# Side-chain swaps in a minibinder against lactoylglutathione lyase

Target, lactoylglutathione lyase: MELSATRIVTDDVDRLVAFYETVTGASVTRLHELFAELRTSGGTLAVASSRTVPAMGPGVAEAGANRSLVLDFLVGDVDEEYARLRPVLTDVVGEPRDMPWGNRSFLLRDPDGNLVNLFTPVSTVGGAPQI

Starting minibinder: GRDEMFRLVRFLLRYMTRFLPRQREKLAELARELDRREEEGGSVEDAVEVFRRAIRHLEEKYGNSPSPFARRFARNMIDFARDLVEEELAQ

Here is the predicted structure of the unmutated complex.
């Protein structure tokens, strides 16, 4: 079994594509005005117009309705990403912070309100040094 | 126009493959045929013909399926695809 993609349904594909291109620094592949993909080594994020919903069944998905989903992106250095993104981002939840589980995390929202977490593992779990 | 129709039909074949994986081989064959016709300077009508072959295949495979769910799901996909092609033809 393999999770082959996560798909966001949206009323504005162009707006989400622009956000994810800015945040990831990578090109999103636009298959059609209704559908785009971001491929990473760890998986595919798809962005699909709400106009595609009838293909699955009437009303089975609603754009902008996600409130509990978090998209986690492993980055090389989350502080560098924050410095790069701060001048152009409009919906930052908070500055990068060390989390109890050993990651340094920068949490923000995409234009549809989906939570996006950029994170880097820290050198020690819980902030405790060791030798 | 021509380029838009080829892009739309290519997208629809990929989209159908995503939700109808047992039809992957036939849909891939049609995608290769679409690409060949585009490279040979094919018209809007060439792209629409490839699309119609895809729809005919799905109707043949699922139209008499004993599963009411499979019949409804295939119909939803077909209607979605037809609506988009008809919109593009009206451009």
């Amino acid at each position: 079994m393999e999770l082959s993609a996560t798909r966001i349904v949206t009323d504005d594909v162009d707006r989400l594509v622009a956000f994810y291109e800015t945040v990831t620094g990578a090109s999103v592949t636009r298959l059609h005005e209704l559908f785009a993909e971001l491929r990473t080594s760890g998986g595919t994020l798809a962005v699909a117009s709400s106009r595609t919903v009838p293909a699955m069944g009437p009303g089975v998905a609603e754009a902008g309705a996600n409130r509990s989903l978090v998209l986690d992106f492993l980055v090389g250095d989350v502080d560098e990403e924050y410095a790069r993104l701060r001048p152009v981002l409009t919906d930052v939840v908070g500055e990068p912070r060390d989390m109890p589980w050993g990651n340094r995390s920068f949490l923000l929202r995409d234009p549809d309100g989906n939570l996006v977490n950029l994170f880097t593992p820290v050198s020690t779990v819980g902030g405790a040094p060791q030798i | 126009g021509r380029d838009e129709m080829f892009r739309l039909v290519r997208f629809l074949l990929r989209y159908m493959t995503r939700f109808l994986p047992r039809q992957r081989e036939k849909l891939a064959e049609l995608a290769r045929e679409l690409d060949r016709r585009e490279e040979e300077g094919g018209s809007v009508e060439d792209a629409v013909e490839v699309f119609r072959r895809a729809i005919r295949h799905l109707e043949e495979k699922y139209g008499n399926s004993p599963s009411p769910f499979a019949r409804r799901f295939a119909r939803n996909m077909i209607d979605f695809a037809r609506d988009l092609v008809e919109e593009e033809l009206a451009q």

All structures and binding effects described here were predicted by computation, and none was measured.

(1) Applied to the starting design, F19E was predicted to favor binding. In the binder's first helix, F19 had rested against target R7, and the glutamate formed a salt bridge with that arginine instead. Binder Y15 also gained a hydrogen bond to target R7 and stopped packing against target T52. A negative charge probably suited this positively charged spot better than a phenyl ring did. This mutant became the baseline.

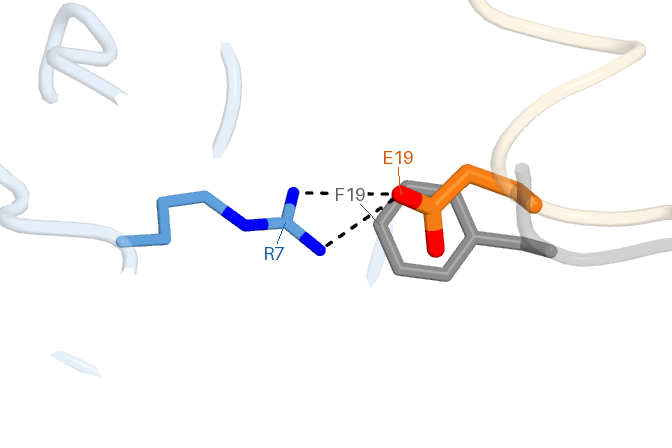
F19E beside target R7, with the old side chain in gray, the new one in orange and the target residue in blue. Throughout, dashed lines are the polar contacts of just the one model drawn; some don't hold up in repeat predictions, and the text doesn't count them.

(2) After R18Y, the computed affinity for the target was lower than the baseline's. Binder R18, also in helix 1, had mixed surroundings: it lay against target F35 and formed a salt bridge with E37, but sat near the like charge of target R7. The tyrosine packed against target A5, R7 and F35, and binder Y15 regained target T52. In this setting, the added packing apparently did not repay the lost salt bridge. The swap was dropped.

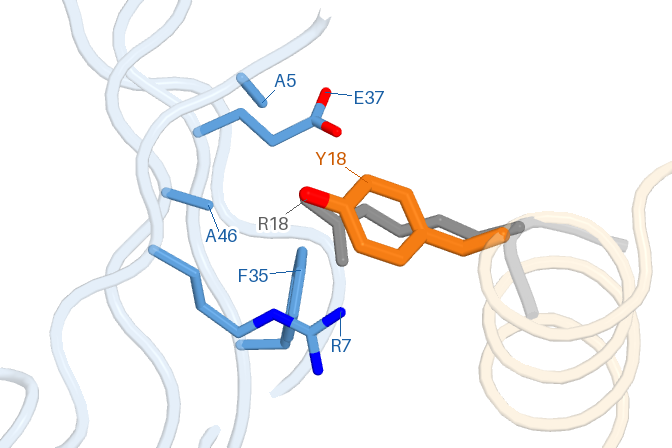
R18Y among target A5, R7, F35, E37 and A46.

(3) With L8Q, R18M and E19D, the binder was predicted to hold the target less tightly. Q8 kept the leucine's contact with target H32 and added a hydrogen bond to it, while D19 still paired with target R7. M18 stayed against target F35 but had no charge to offer E37. Binder F11 lost target L34, and binder Y15 traded target A55 for T52. Any of these losses could have contributed, and none of the swaps was kept.

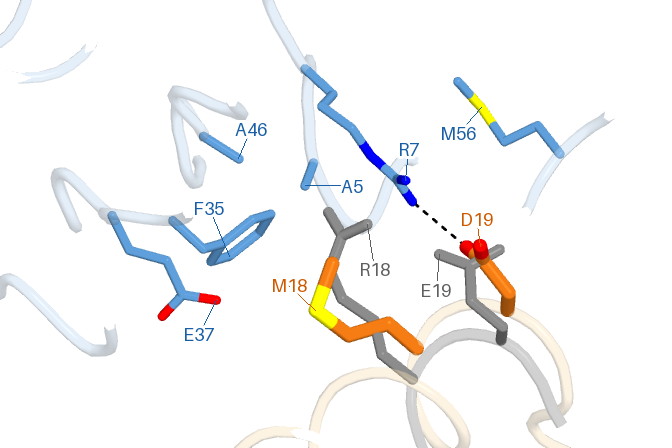
R18M and E19D with target A5, R7, F35, E37, A46 and M56.

(4) In the Y15L mutant, the modelled interaction with the target was essentially unaffected. The tyrosine had hydrogen-bonded to target R7 and packed against F35 and A55, whereas the leucine only grazed F35. In helix 4, binder N76 lost target A55 and binder L84 lost target L34. These contacts may have been worth little, since a visible contact need not contribute much energy. The baseline retained Y15.

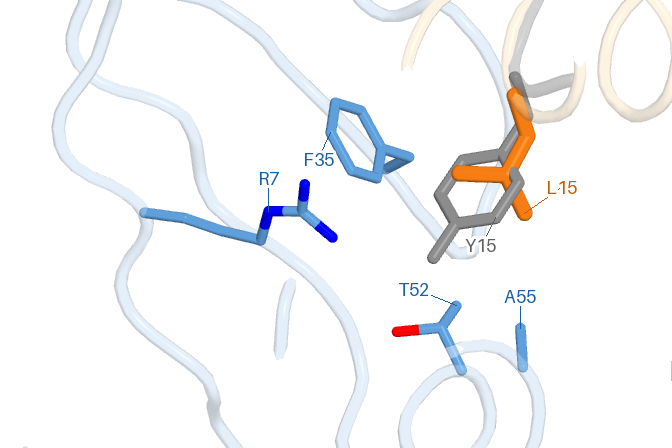
Y15L near target R7, F35, T52 and A55.

(5) Grafting F11V, R18Y and N76F onto the baseline greatly loosened its predicted grip. Binder F11 had nestled among target L31, H32, L34 and F35, binder R18 had paired with target E37, and binder N76 had touched target A55. The mutant could not be placed reliably on the target, so its contacts were unknown. A small valine may have left the phenylalanine's space underfilled, although the other swaps could have shared the blame. All three were discarded.

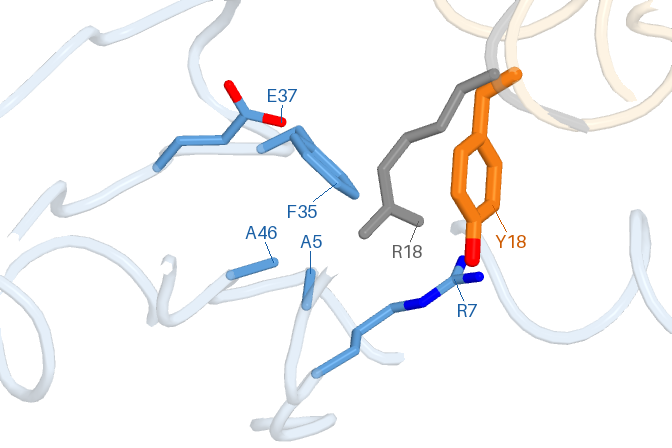
R18Y laid onto the earlier design's pose, with target A5, R7, F35, E37 and A46.

(6) For the binder in complex with the target, the combination of F11S, E19K and F80W was computed to reduce affinity sharply. Again, no trustworthy bound arrangement emerged. Serine removed the ring at position 11, lysine put a positive charge where E19 had paired with target R7, and tryptophan added bulk where F80 had met target T52 and A55. Each was a plausible liability, but their effects could not be separated here. The baseline stood.

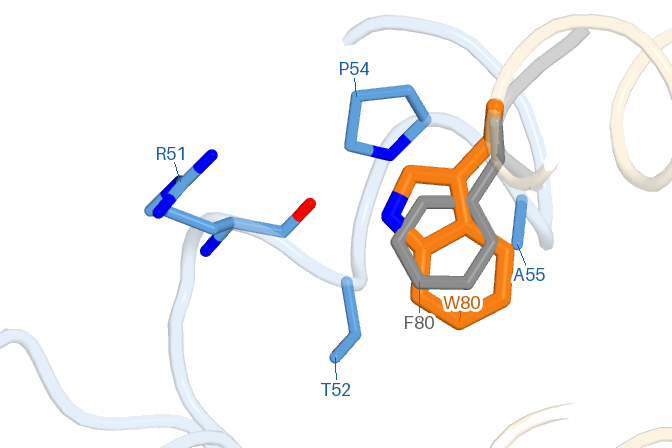
F80W laid onto the earlier design's pose, with target R51, T52, P54 and A55.

(7) Applied to the baseline, Q23E was predicted to be about neutral for binding. Position 23 lay in a binder loop, and neither glutamine nor glutamate made lasting contact with the target. Unlike the glutamate at position 19, this one had no target partner, which probably explained why the added charge mattered so little. It was not carried forward.

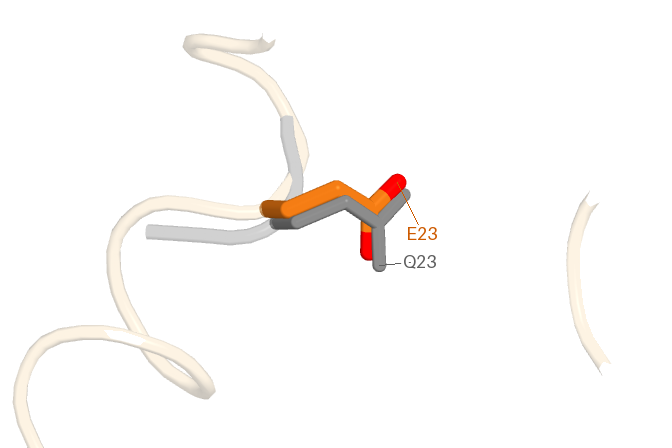
Q23E, with no target residue close enough to be drawn.

(8) After R18Q, the expected affinity was lower. Glutamine removed the like-charge encounter with target R7, but it also gave up the salt bridge to target E37 and the packing against F35, merely brushing these residues. The arginine's favorable contacts therefore seemed to outweigh its repulsion. Relieving a bad interaction can be a poor trade when good ones go with it. R18 stayed in the baseline.

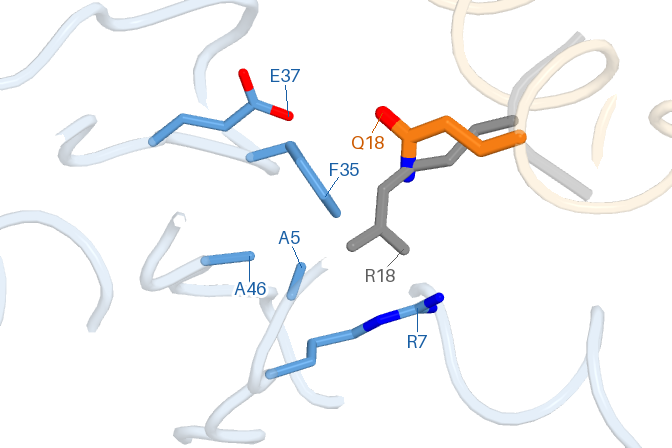
R18Q among target A5, R7, F35, E37 and A46.

(9) With R7W, a swap of the binder's own R7 in helix 1, the modelled binder appeared to hold the target less tightly. The arginine had only skimmed target H32 and E33, and the tryptophan settled against H32. Meanwhile, binder M77 lost its contact with target A55. The bulky ring may have gained its local contact at the expense of the fit along helix 4. The mutant was set aside.

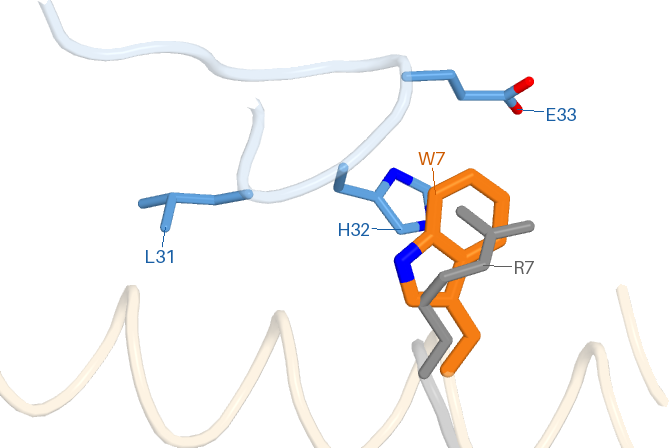
Binder swap R7W beside target L31, H32 and E33.

(10) In the mutant carrying R18Y, H57Y and A74L, interaction with the target was predicted to be disfavored. Y18 lay against target A5, R7, F35 and A46, and replaced the salt bridge to E37 with a hydrogen bond. Binder positions 57, in helix 3, and 74, in helix 4, had no persistent target contact before or after. Binder Y15 lost its hydrogen bond to target R7, instead packing against T52 and bonding to its backbone, and binder M77 lost target A55. These losses may have offset the tyrosine's broad contact. The baseline was unchanged.

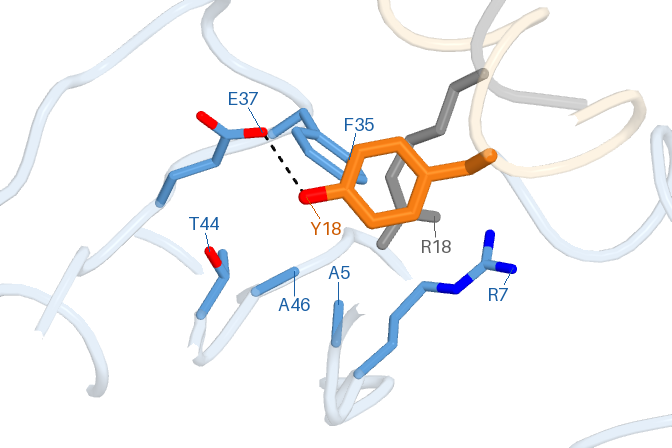
R18Y with target A5, R7, F35, E37, T44 and A46.

(11) Grafting E19D, N76I and M77L onto the baseline severely weakened its computed grip, and no dependable model of the complex resulted. Binder N76 and M77 had both leaned on target A55, and their branched hydrophobic replacements may have fitted poorly there. Aspartate shortened the side chain facing target R7, although it had still managed a salt bridge in mutant 3. That cast some suspicion on the helix 4 swaps without isolating either. None was retained.

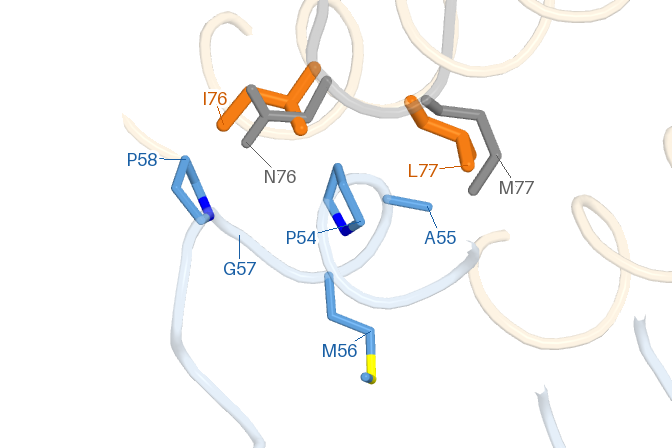
N76I and M77L near target P54, A55, M56, G57 and P58.

(12) Taken together, binder swaps R7T, R18W and E19W were an affinity-reducing change in the modelled complex. T7 made only glancing contact with target L31 and H32. W18 packed against target A5, F35 and A46, and W19 against target R7 and M56, but the salt bridges from both positions were gone. Binder F11 also lost target L34, and binder Y15 lost its hydrogen bond to target R7. The large rings apparently failed to make up for these losses, and the mutant was dropped.

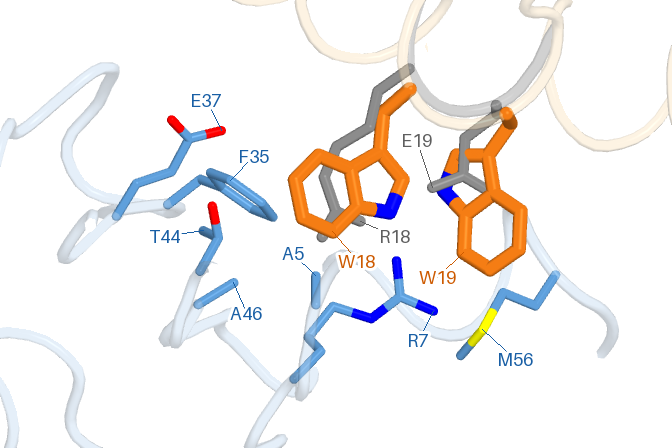
R18W and E19W with target A5, R7, F35, E37, T44, A46 and M56.

(13) With F11S alone, the binder was predicted to bind far less tightly. The phenylalanine had contacted target L31, H32, L34 and F35, while the serine mutant had no reliable placement. A small polar side chain presumably could not cover this largely hydrophobic patch. The swap was thus enough by itself to cause a large loss, as seen in mutant 6, though that did not clear its companions there. F11 was kept.

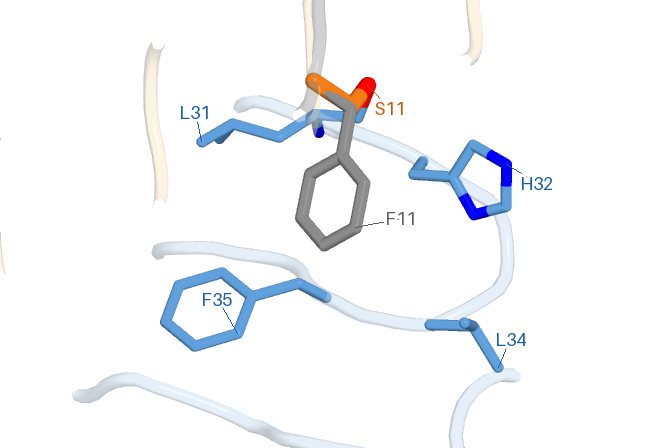
F11S laid onto the earlier design's pose, with target L31, H32, L34 and F35.

(14) In the F11I mutant, the computed interaction was strongly disfavored, and the binder's position on the target was again uncertain. Isoleucine is hydrophobic, so greasiness alone evidently did not satisfy the patch from target L31 to F35. Like valine, it branches close to the backbone and lacks a flat ring. Together, the variants at position 11 suggested a need for phenylalanine's reach and aromatic shape. The baseline stood.

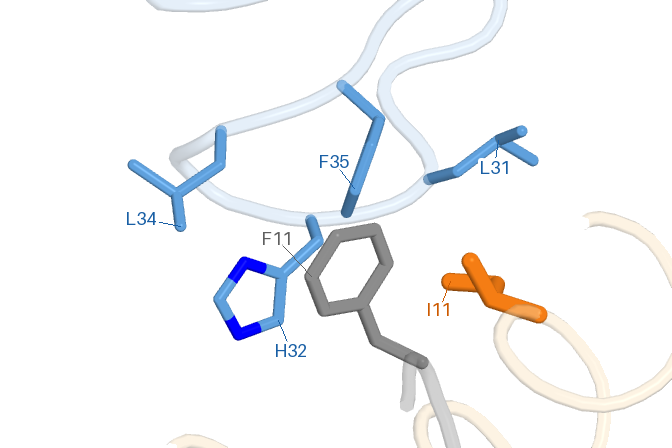
F11I beside target L31, H32, L34 and F35.

(15) Grafting R7V, Y15L and R18Y onto the baseline improved its predicted grip. V7 packed against target H32, which the arginine had hardly reached, and L15 rested on target F35. Y18 spread across target A5, R7, F35, E37 and A46 and hydrogen-bonded to E37. Binder E19 and F73 both gained contact with target M56, while binder N76 and L84 lost target A55 and L34, respectively. Alone, Y15L had been neutral and R18Y unfavorable, and R7V was never tried separately. Perhaps the smaller residue at 15 let the tyrosine one helical turn away settle better, but no single swap could be credited. All three joined F19E in the new baseline.

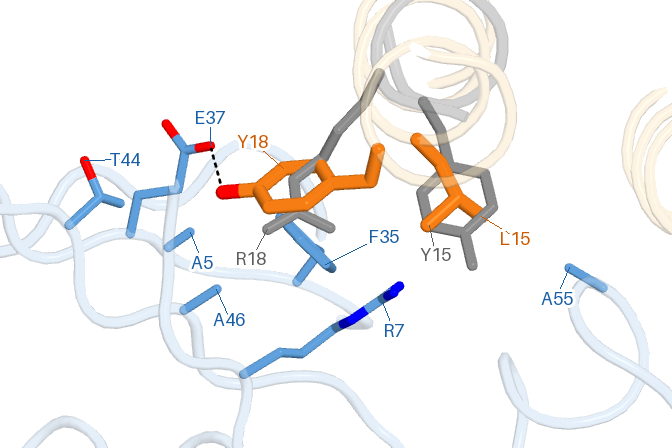
R18Y and Y15L with target A5, R7, F35, E37, T44, A46 and A55.

(16) For the binder in complex with the target, F73N was predicted to enhance affinity over the new baseline. In helix 4, F73 had lain against target M56, whereas the asparagine only brushed target A55. The contacts did not explain why giving up that packing helped. The swap was kept.

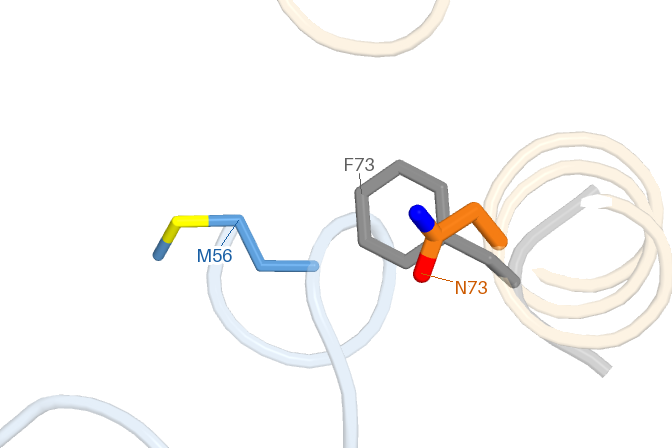
F73N beside target M56.

The best design overall was mutant 16, which carried R7V, Y15L, R18Y, F19E and F73N and was predicted to bind far better than the starting minibinder.

Final sequence: GRDEMFVLVRFLLRLMTYELPRQREKLAELARELDRREEEGGSVEDAVEVFRRAIRHLEEKYGNSPSPFARRNARNMIDFARDLVEEELAQ

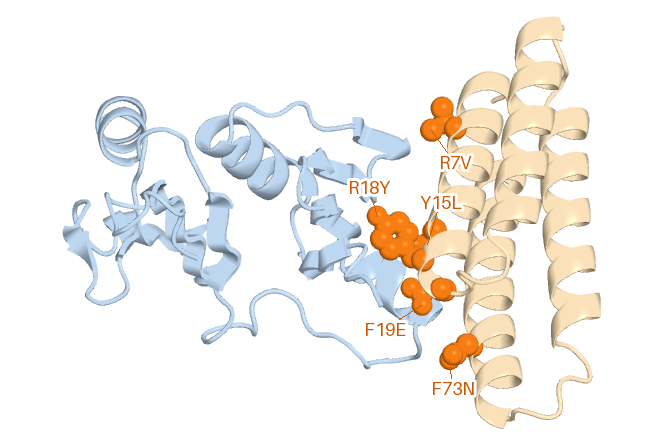
The whole final complex, with the target in pale blue, the binder in pale orange and the side chains that differ from the start as orange spheres.

The predictions favored a binder whose first helix covered the target surface around F35. Phenylalanine at binder position 11, against target L31, H32, L34 and F35, was the clearest requirement, since every mutant lacking it fared far worse. Glutamate was preferred at position 19, opposite target R7. Position 18 did best with a side chain that both packed against target F35 and made a polar contact with E37: arginine, or tyrosine when accompanied by binder V7 and L15. Position 15 accepted leucine as well as tyrosine.

Around this core in the final model, binder L8 met target H32, and binder R14 lay against target L31 and paired with E37, despite the nearby positive charge of target R39. From helix 4, M77 and F80 covered target A55, F80 also met target T52, and E87 formed a salt bridge with target R51. None of these supporting positions was tested alone. At binder position 73, asparagine was favored over phenylalanine.

The predictions argued against small or beta-branched residues at binder position 11, tryptophan at 7, and giving up the salt bridge at 18 without a well-fitting replacement. Combinations that replaced E19 or altered N76, M77 or F80 also fared poorly, though the blame could not be assigned to one swap. Extra packing was not enough to ensure better predicted binding, and a swap that was unfavorable alone could still belong to a favorable combination.